Engineer: The starting design is an antibody Fv against a DUF4248 domain-containing protein from Bacteroides.

Target: MITTTEEPAFLIRSYGKGELAALYLPHLHPRSALASFNDWIGRFPGLGTALQQAGLAANARRYTPAQVKLIVGALGEP

Starting design: VH: QVQLQQSGPELVRPGASVKMSCKASGYSSDSGFDHWVKQRPGQALEWIGMINSLFGTTTLNQKFRGKATLNVDKSSNTAYMQLSSLTSEDSAVYYCARVEYGRTYWGQGTTLTVSS VL: DIQMTQSPASLSASVGETVTITCRASENANGNLTWYQQKQGKSPQLLVYNTDNLGEGVPSRFSGSGSGTQFSLKINSLQPEDFGGYFCQHADDSSVTFGGGTKLEVK

A model of the two together, with the target as the first chain:
């Protein structure tokens, strides 16, 4: 018996930084995906500053739902 | 698809202030980034700054600090730019550009003429 | 802030010719280089993003290339609608910088 499972749409929720990076860059190794994703965010005008104002600490390991909404609003859904 | 409609042309005297608007319509996000750009006749574009609609986070080109003030009204999905202490150097076409979901949309431009 | 130096400032060419416009960055631009077309009195229209990716609906006669500090826009087999203004853009978190522009005129 073959069961098909539909993938859910991208949900705005809290994500680990590595978790979200892997959704955007699924063909890279996890370490490379995180590094590239951090670089992509840092090069987008105003996004890094908006994330900091939304409470993203320099050593944070996760994004809050509001921070994810900022990222998706800038970059599009993964 | 997002469409941007900018406010109409302005003719003002030196020393005055002016406020321009940029209204987004269509399927627009409440977390977009609104940019403002200046272009004098026959010259290159010059970035003024941007404001994020979700938190109102503003980044300005250092050259325009004290000259330009950016605001957003989420309820009307409208970005605003105020220019103060106008001089003839401020005469230009001003564009807004909205970046959302990886796409950039441009307004039609607002012509500002500062004349004594 | 990174500075963008665009050349040539003006260029005359005939329909069917191939032209190249360049932008040089004062620092490594990390491939974050965009090309726009702007007709007189009109808002900019995207041609190329991230150095070499064509915008939606942009004809394949346009191509971008480059890395580091040196970038080019190439237009193969010019069409009448290609005459007008062109400029590059670089951006990072704190700034957006435009090249000085190139006016492409019919010879």
């Amino acid at each position: 018996m073959i069961t098909t499972t539909e993938e859910p749409a991208f949900l705005i929720r809290s994500y680990g930084k590595g978790e979200l990076a892997a959704l955007y860059l699924p063909h890279l190794h996890p370490r490379s995906a995180l590094a590239s994703f951090n670089d992509w965010i840092g090069r987008f005008p105003g996004l890094g500053t908006a994330l900091q104002q939304a409470g993203l600490a320099a050593n944070a390991r996760r994004y809050t739902p509001a921070q994810v909404k900022l990222i998706v609003g800038a970059l599009g859904e993964p | 698809q997002v469409q941007l409609q900018q406010s109409g042309p302005e003719l003002v005297r030196p020393g005055a202030s002016v406020k321009m608007s940029c209204k987004a319509s269509g399927y627009s996000s409440d977390s977009g980034f609104d940019h403002w750009v200046k272009q004098r006749p026959g010259q290159a574009l010059e970035w003024i700054g941007m404001i994020n609609s979700l938190f109102g986070t503003t980044t300005l080109n250092q050259k325009f600090r004290g000259k330009a003030t950016l605001n957003v009204d989420k309820s009307s999905n409208t970005a605003y730019m105020q220019l103060s202490s106008l001089t003839s150097e401020d005469s230009a076409v001003y564009y807004c550009a909205r970046v959302e979901y990886g796409r950039t949309y441009w307004g039609q431009g607002t012509t500002l003429t500062v004349s004594s | 802030d990174i500075q963008m130096t665009q050349s040539p400032a003006s260029l005359s060419a005939s329909v069917g010719e191939t032209v190249t416009i360049t932008c040089r960055a004062s620092e490594n631009a990390n491939g974050n280089l965009t090309w726009y077309q702007q007709k007189q009195g009109k808002s900019p229209q995207l041609l190329v993003y991230n150095t070499d990716n064509l915008g939606e609906g942009v004809p394949s006669r346009f191509s971008g290339s480059g890395s580091g500090t040196q970038f080019s826009l190439k237009i193969n087999s010019l069409q009448p609608e290609d005459f007008g203004g062109y400029f590059c853009q670089h951006a990072d978190d704190s700034s957006v910088t435009f090249g000085g522009g190139t006016k492409l005129e019919v010879k």

How does it sit?

Analyst: All structures and outcomes here are computed, not measured. Numbering is sequential along each chain; binder residues carry HC (heavy chain) or LC (light chain), and unprefixed residues are the target's. HC Phe33 rests against Phe44, Leu47 and Ala74, while HC His35, LC Ala91 and LC Val96 surround Pro45. LC Asp93 hydrogen-bonds to the backbone from Gly46 to Thr49. The backbone of HC Tyr101 and HC Gly102 bonds to Gly73 and Ala74, and HC Asp30 pairs with Lys69.

Engineer: Tell me what HC T57F with LC G31D does to affinity for the target.

Analyst: It is predicted to raise it, so this becomes the template. HC Phe57, in CDR-H2, gives up threonine's Thr49 contact and Gln53 hydrogen bond to lie along Ala50, Gln53 and Ala54. Those small helical alanines plausibly suit a broad ring. LC Asp31, like the glycine, only grazes Arg43, though neither substitution is isolated.

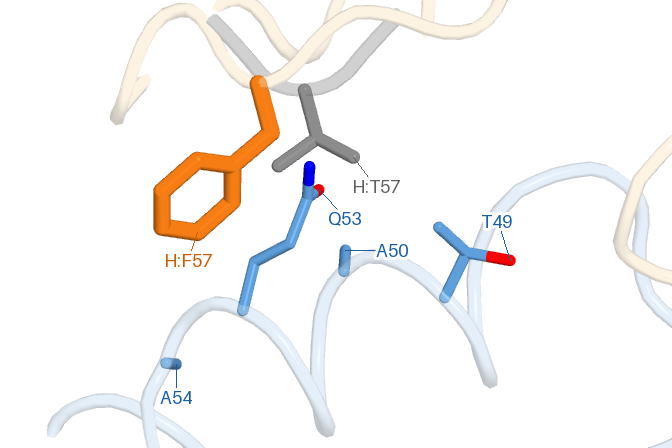
HC T57F beside target Thr49, Ala50, Gln53 and Ala54, with the old side chain gray, the new orange and the target blue. Throughout, dashed lines are the polar contacts of just the one model drawn; the text goes by what most predictions agree on, which may be fewer bonds.

Engineer: Would HC D30Y with HC N52D hurt how this binder sticks?

Analyst: Yes, it's predicted to hurt badly. In the template, HC Asp30 and HC Asn52 only brush Lys69 and Leu70, respectively. The variant cannot be placed reliably, so any penalty for putting charge beside leucine is conjecture.

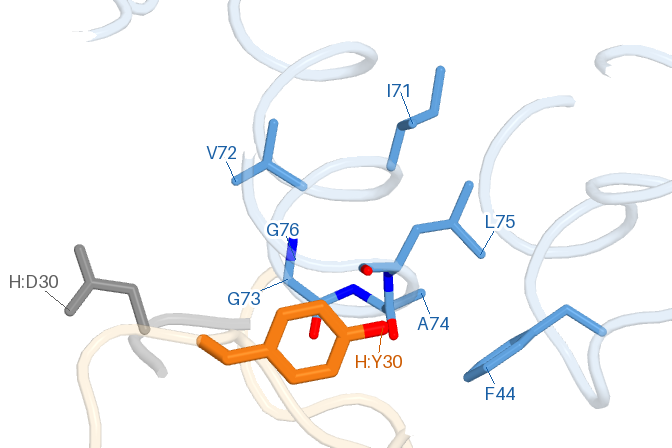
HC D30Y overlaid on the template's pose, near target Phe44 and Ile71 through Gly76.

Engineer: What happens to binding if we go with HC S31R and LC D31Y?

Analyst: Predicted binding gets much weaker. HC Ser31 sits lightly against Lys69, Leu70, Gly73 and Ala74; arginine presses on Gly73, while LC Tyr31 leans on Arg43. HC Tyr101 exchanges Val72 and Gly73 for Leu75 and loses its Gly73 backbone bond, suggesting crowding at the helix end.

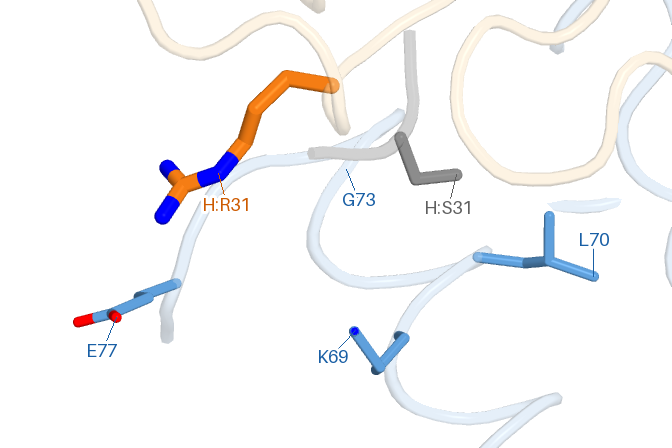
HC S31R with target Lys69, Leu70, Gly73 and Glu77.

Engineer: Hypothetically, would HC D30N with LC D93Y make binding worse or better?

Analyst: Worse, by prediction. HC Asn30 loses the charge and the faint Lys69 contact. LC Tyr93 keeps aspartate's Gly46 and Gly48 contacts and adds Gly42 and Thr49. Those gains don't explain the decline; removing either carboxylate might.

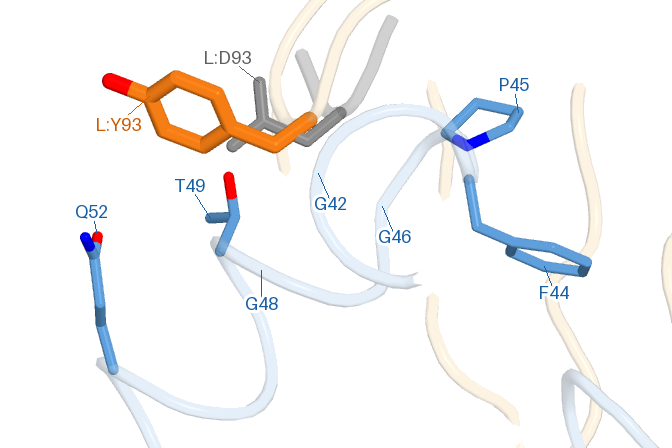
LC D93Y with target Gly42, Gly46, Gly48 and Thr49.

Engineer: Is the HC S29Q, LC V96M variant better, worse or the same as the template?

Analyst: It is expected to bind worse. LC Met96 meets Pro45 as valine does. HC Gln29 lies against Gly73, which serine only skims, and HC Tyr101 again loses its packing and backbone bond there. Longer CDR-H1 side chains may displace CDR-H3.

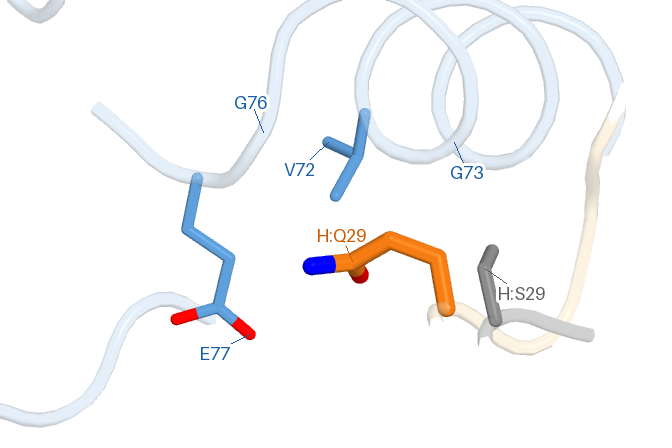
HC S29Q with target Val72, Gly73, Gly76 and Glu77.

Engineer: Tell me what HC Y101N with LC S94N does to affinity.

Analyst: It leaves predicted affinity about unchanged, so the template stays. HC Asn101 loses tyrosine's packing against Val72 and Gly73 but keeps the backbone bonds to Gly73 and Ala74. LC Asn94 adds a hydrogen bond to Thr49. Either the ring is dispensable or the changes offset each other.

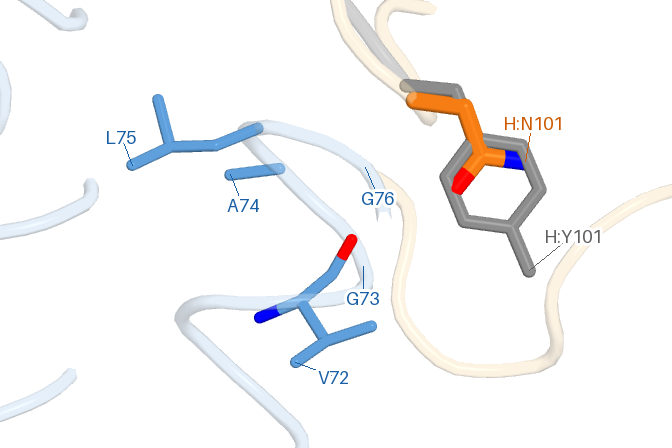
HC Y101N beside target Val72 through Gly76.

Engineer: Would HC F33H with LC D93F hurt binding?

Analyst: Yes, severely, according to the prediction, and no dependable pose emerges. Histidine puts a smaller, polar ring where HC Phe33 meets Phe44, Leu47 and Ala74, while phenylalanine removes the LC Asp93 carboxylate near Gly46 and Gly48. Either could be responsible.

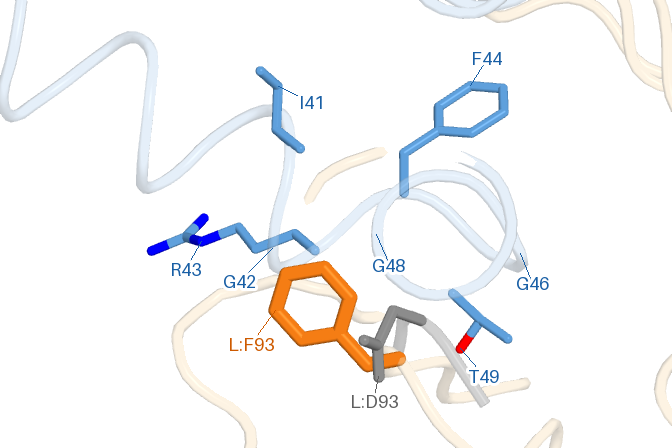
LC D93F overlaid on the template's pose, near target Gly42, Gly46, Gly48 and Thr49.

Engineer: What happens if we go with LC N30D and LC D92T?

Analyst: Nothing really; modelled binding is roughly unchanged. LC Asp30 lacks asparagine's hydrogen bond with Arg43, and LC Asn32 loses its own. LC Thr92, like the aspartate, only skirts the Pro45 loop. The contacts don't show why these losses are tolerated.

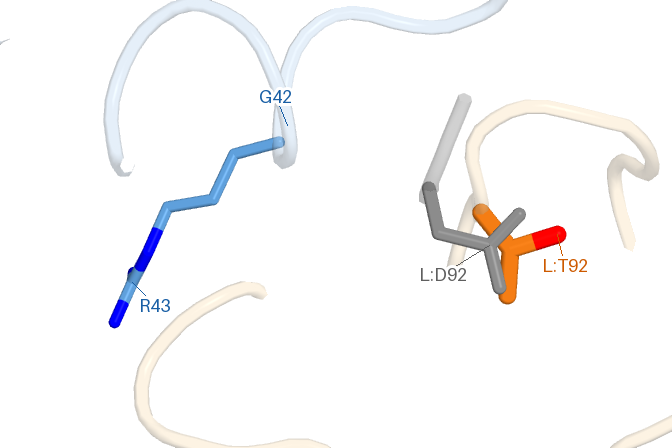
LC D92T with target Gly42 and Arg43.

Engineer: Would HC N52T with HC Y101N make this binder worse or better?

Analyst: Better, as computed, and both enter the template. HC Thr52 settles against Leu70, which asparagine hardly reaches, and HC Phe33 shifts from Gly46 and Ala50 toward Leu70 and Gly73. HC Asn101 sheds the ring's packing but retains the Gly73 backbone bond. HC Y101N also appears in a neutral pair, which points to threonine without proving it.

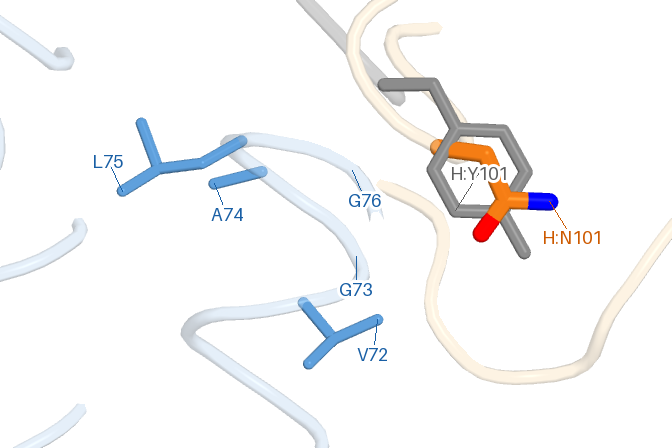
HC Y101N with target Val72, Gly73, Ala74 and Gly76.

Engineer: Is HC F55E with LC N30K better, worse or the same for binding?

Analyst: Predicted to be better, making it the new template. LC Lys30 trades a backbone bond to Arg43 for a salt bridge with Asp39, and LC Asp31 now pairs with Arg43. HC Glu55 surrenders phenylalanine's packing against Ala66 and Leu70, while HC Ser31 gains a bond to the Lys69 backbone. Matching charges in CDR-L1 may outweigh the lost packing.

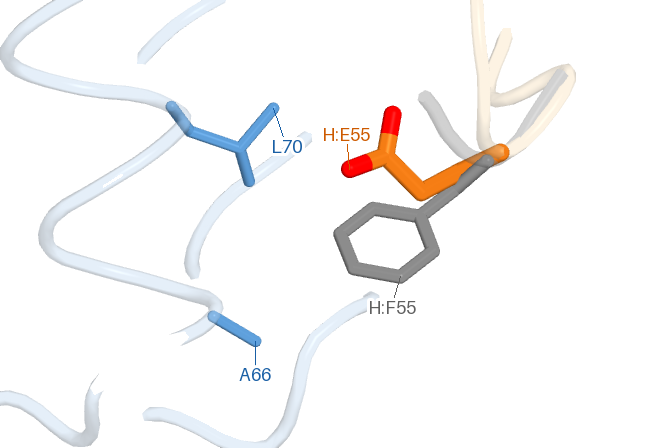
HC F55E with target Ala66 and Leu70.

Engineer: Tell me what HC D30E with LC T51A does to affinity.

Analyst: Computed affinity stays about level. HC Glu30 loses the Lys69 salt bridge, while HC Asn101 gains a bond to the Glu77 backbone, perhaps compensating. LC position 51 makes no lasting contact either way.

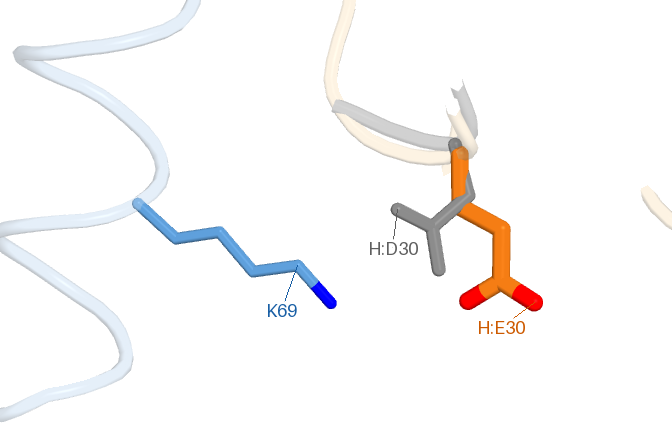
HC D30E with target Lys69.

Engineer: Would HC T59V with LC K30V hurt how it sticks?

Analyst: Yes, it's predicted to hurt. LC Val30 bonds to Arg43 through its backbone but cannot pair with Asp39, which supports a role for lysine's charge. HC position 59 also moves from Gly46 to Thr49, and LC Asp93 loses bonds to the Gly46 and Leu47 backbone, so the cost may be shared.

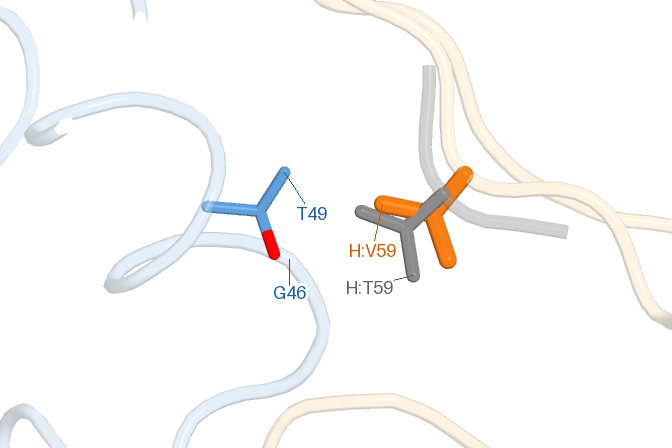
HC T59V with target Gly46 and Thr49.

Engineer: What happens to binding with HC R103K and LC D92S?

Analyst: Little change is expected. Neither residue at HC position 103 steadily engages the target, and LC Ser92 stays at the fringe of Gly42 through Pro45, like the aspartate.

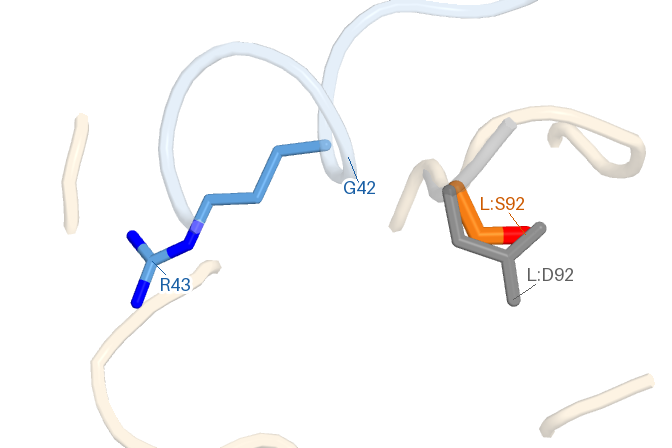
LC D92S with target Gly42 and Arg43.

Engineer: Hypothetically, would HC T52V with HC T58S make binding worse or better?

Analyst: Worse, as modelled. HC Val52 faces Ala50 instead of Leu70, and HC Ser58 loses a glancing Gln53 contact. HC Phe33 leaves Leu70, and HC Phe57 slips from Ala54 toward Thr49. Valine resembles threonine in shape, so the hydroxyl at HC position 52 may help position this loop.

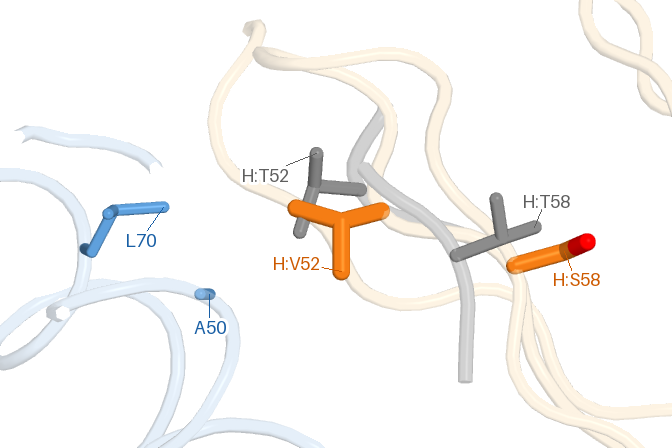
HC T52V and HC T58S with target Ala50 and Leu70.

Engineer: Is HC F33Y with HC F57E better, worse or the same as the template?

Analyst: Worse in predicted binding. HC Tyr33 gains a hydrogen bond to the Leu70 backbone but loses Leu47. HC Glu57 keeps Gln53 and loses Ala50 and Ala54. Both bring polarity to largely nonpolar surfaces, a likely cost.

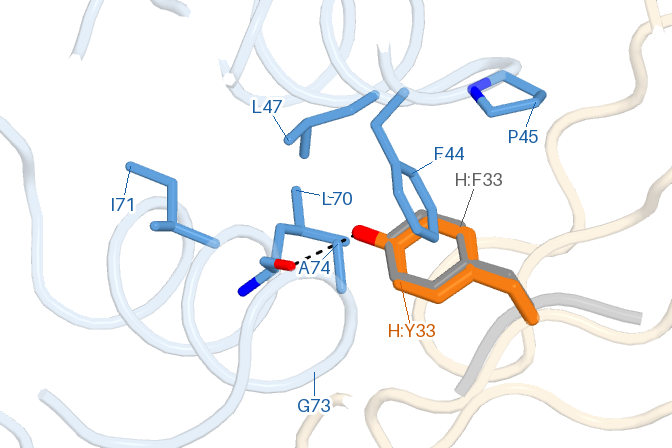
HC F33Y with target Phe44, Leu47, Leu70, Gly73 and Ala74.

Engineer: Which design comes out best overall?

Analyst: The one carrying HC N52T, F55E, T57F and Y101N with LC N30K and G31D. It is predicted to bind far better than the start, with a confidently modelled interface.

Final design: VH: QVQLQQSGPELVRPGASVKMSCKASGYSSDSGFDHWVKQRPGQALEWIGMITSLEGFTTLNQKFRGKATLNVDKSSNTAYMQLSSLTSEDSAVYYCARVENGRTYWGQGTTLTVSS VL: DIQMTQSPASLSASVGETVTITCRASENAKDNLTWYQQKQGKSPQLLVYNTDNLGEGVPSRFSGSGSGTQFSLKINSLQPEDFGGYFCQHADDSSVTFGGGTKLEVK

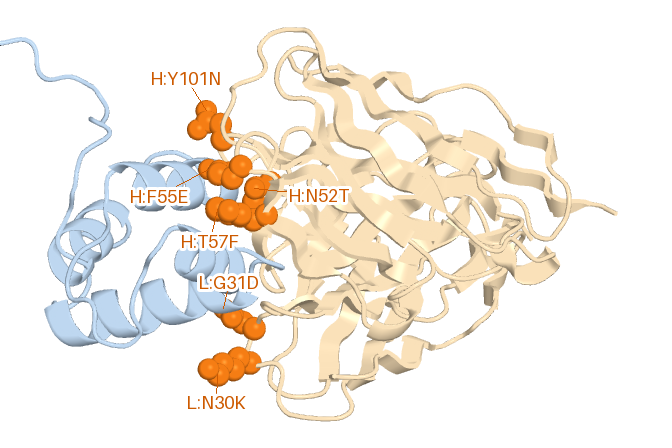
The final complex, with the target pale blue, the binder pale orange and substituted side chains as orange spheres.

Engineer: What does this target want from a binder?

Analyst: Substitutions come in pairs, so individual preferences are inferred. The predictions favor a nonpolar core: HC Phe33 against Phe44, Leu47 and Leu70, HC Phe57 over Ala50 and Ala54, and a compact HC Thr52 beside Leu70. Around it they favor matched charges, LC Lys30 for Asp39 and LC Asp31 for Arg43, plus hydrogen bonds to target backbone from LC Asp93 and CDR-H3. HC position 101 needs no ring, and LC position 92 tolerates small polar residues. They disfavor long side chains at HC positions 29 and 31 near Gly73, aromatics at LC position 93, polar replacements for the core phenylalanines, and possibly losing the acid at HC position 30.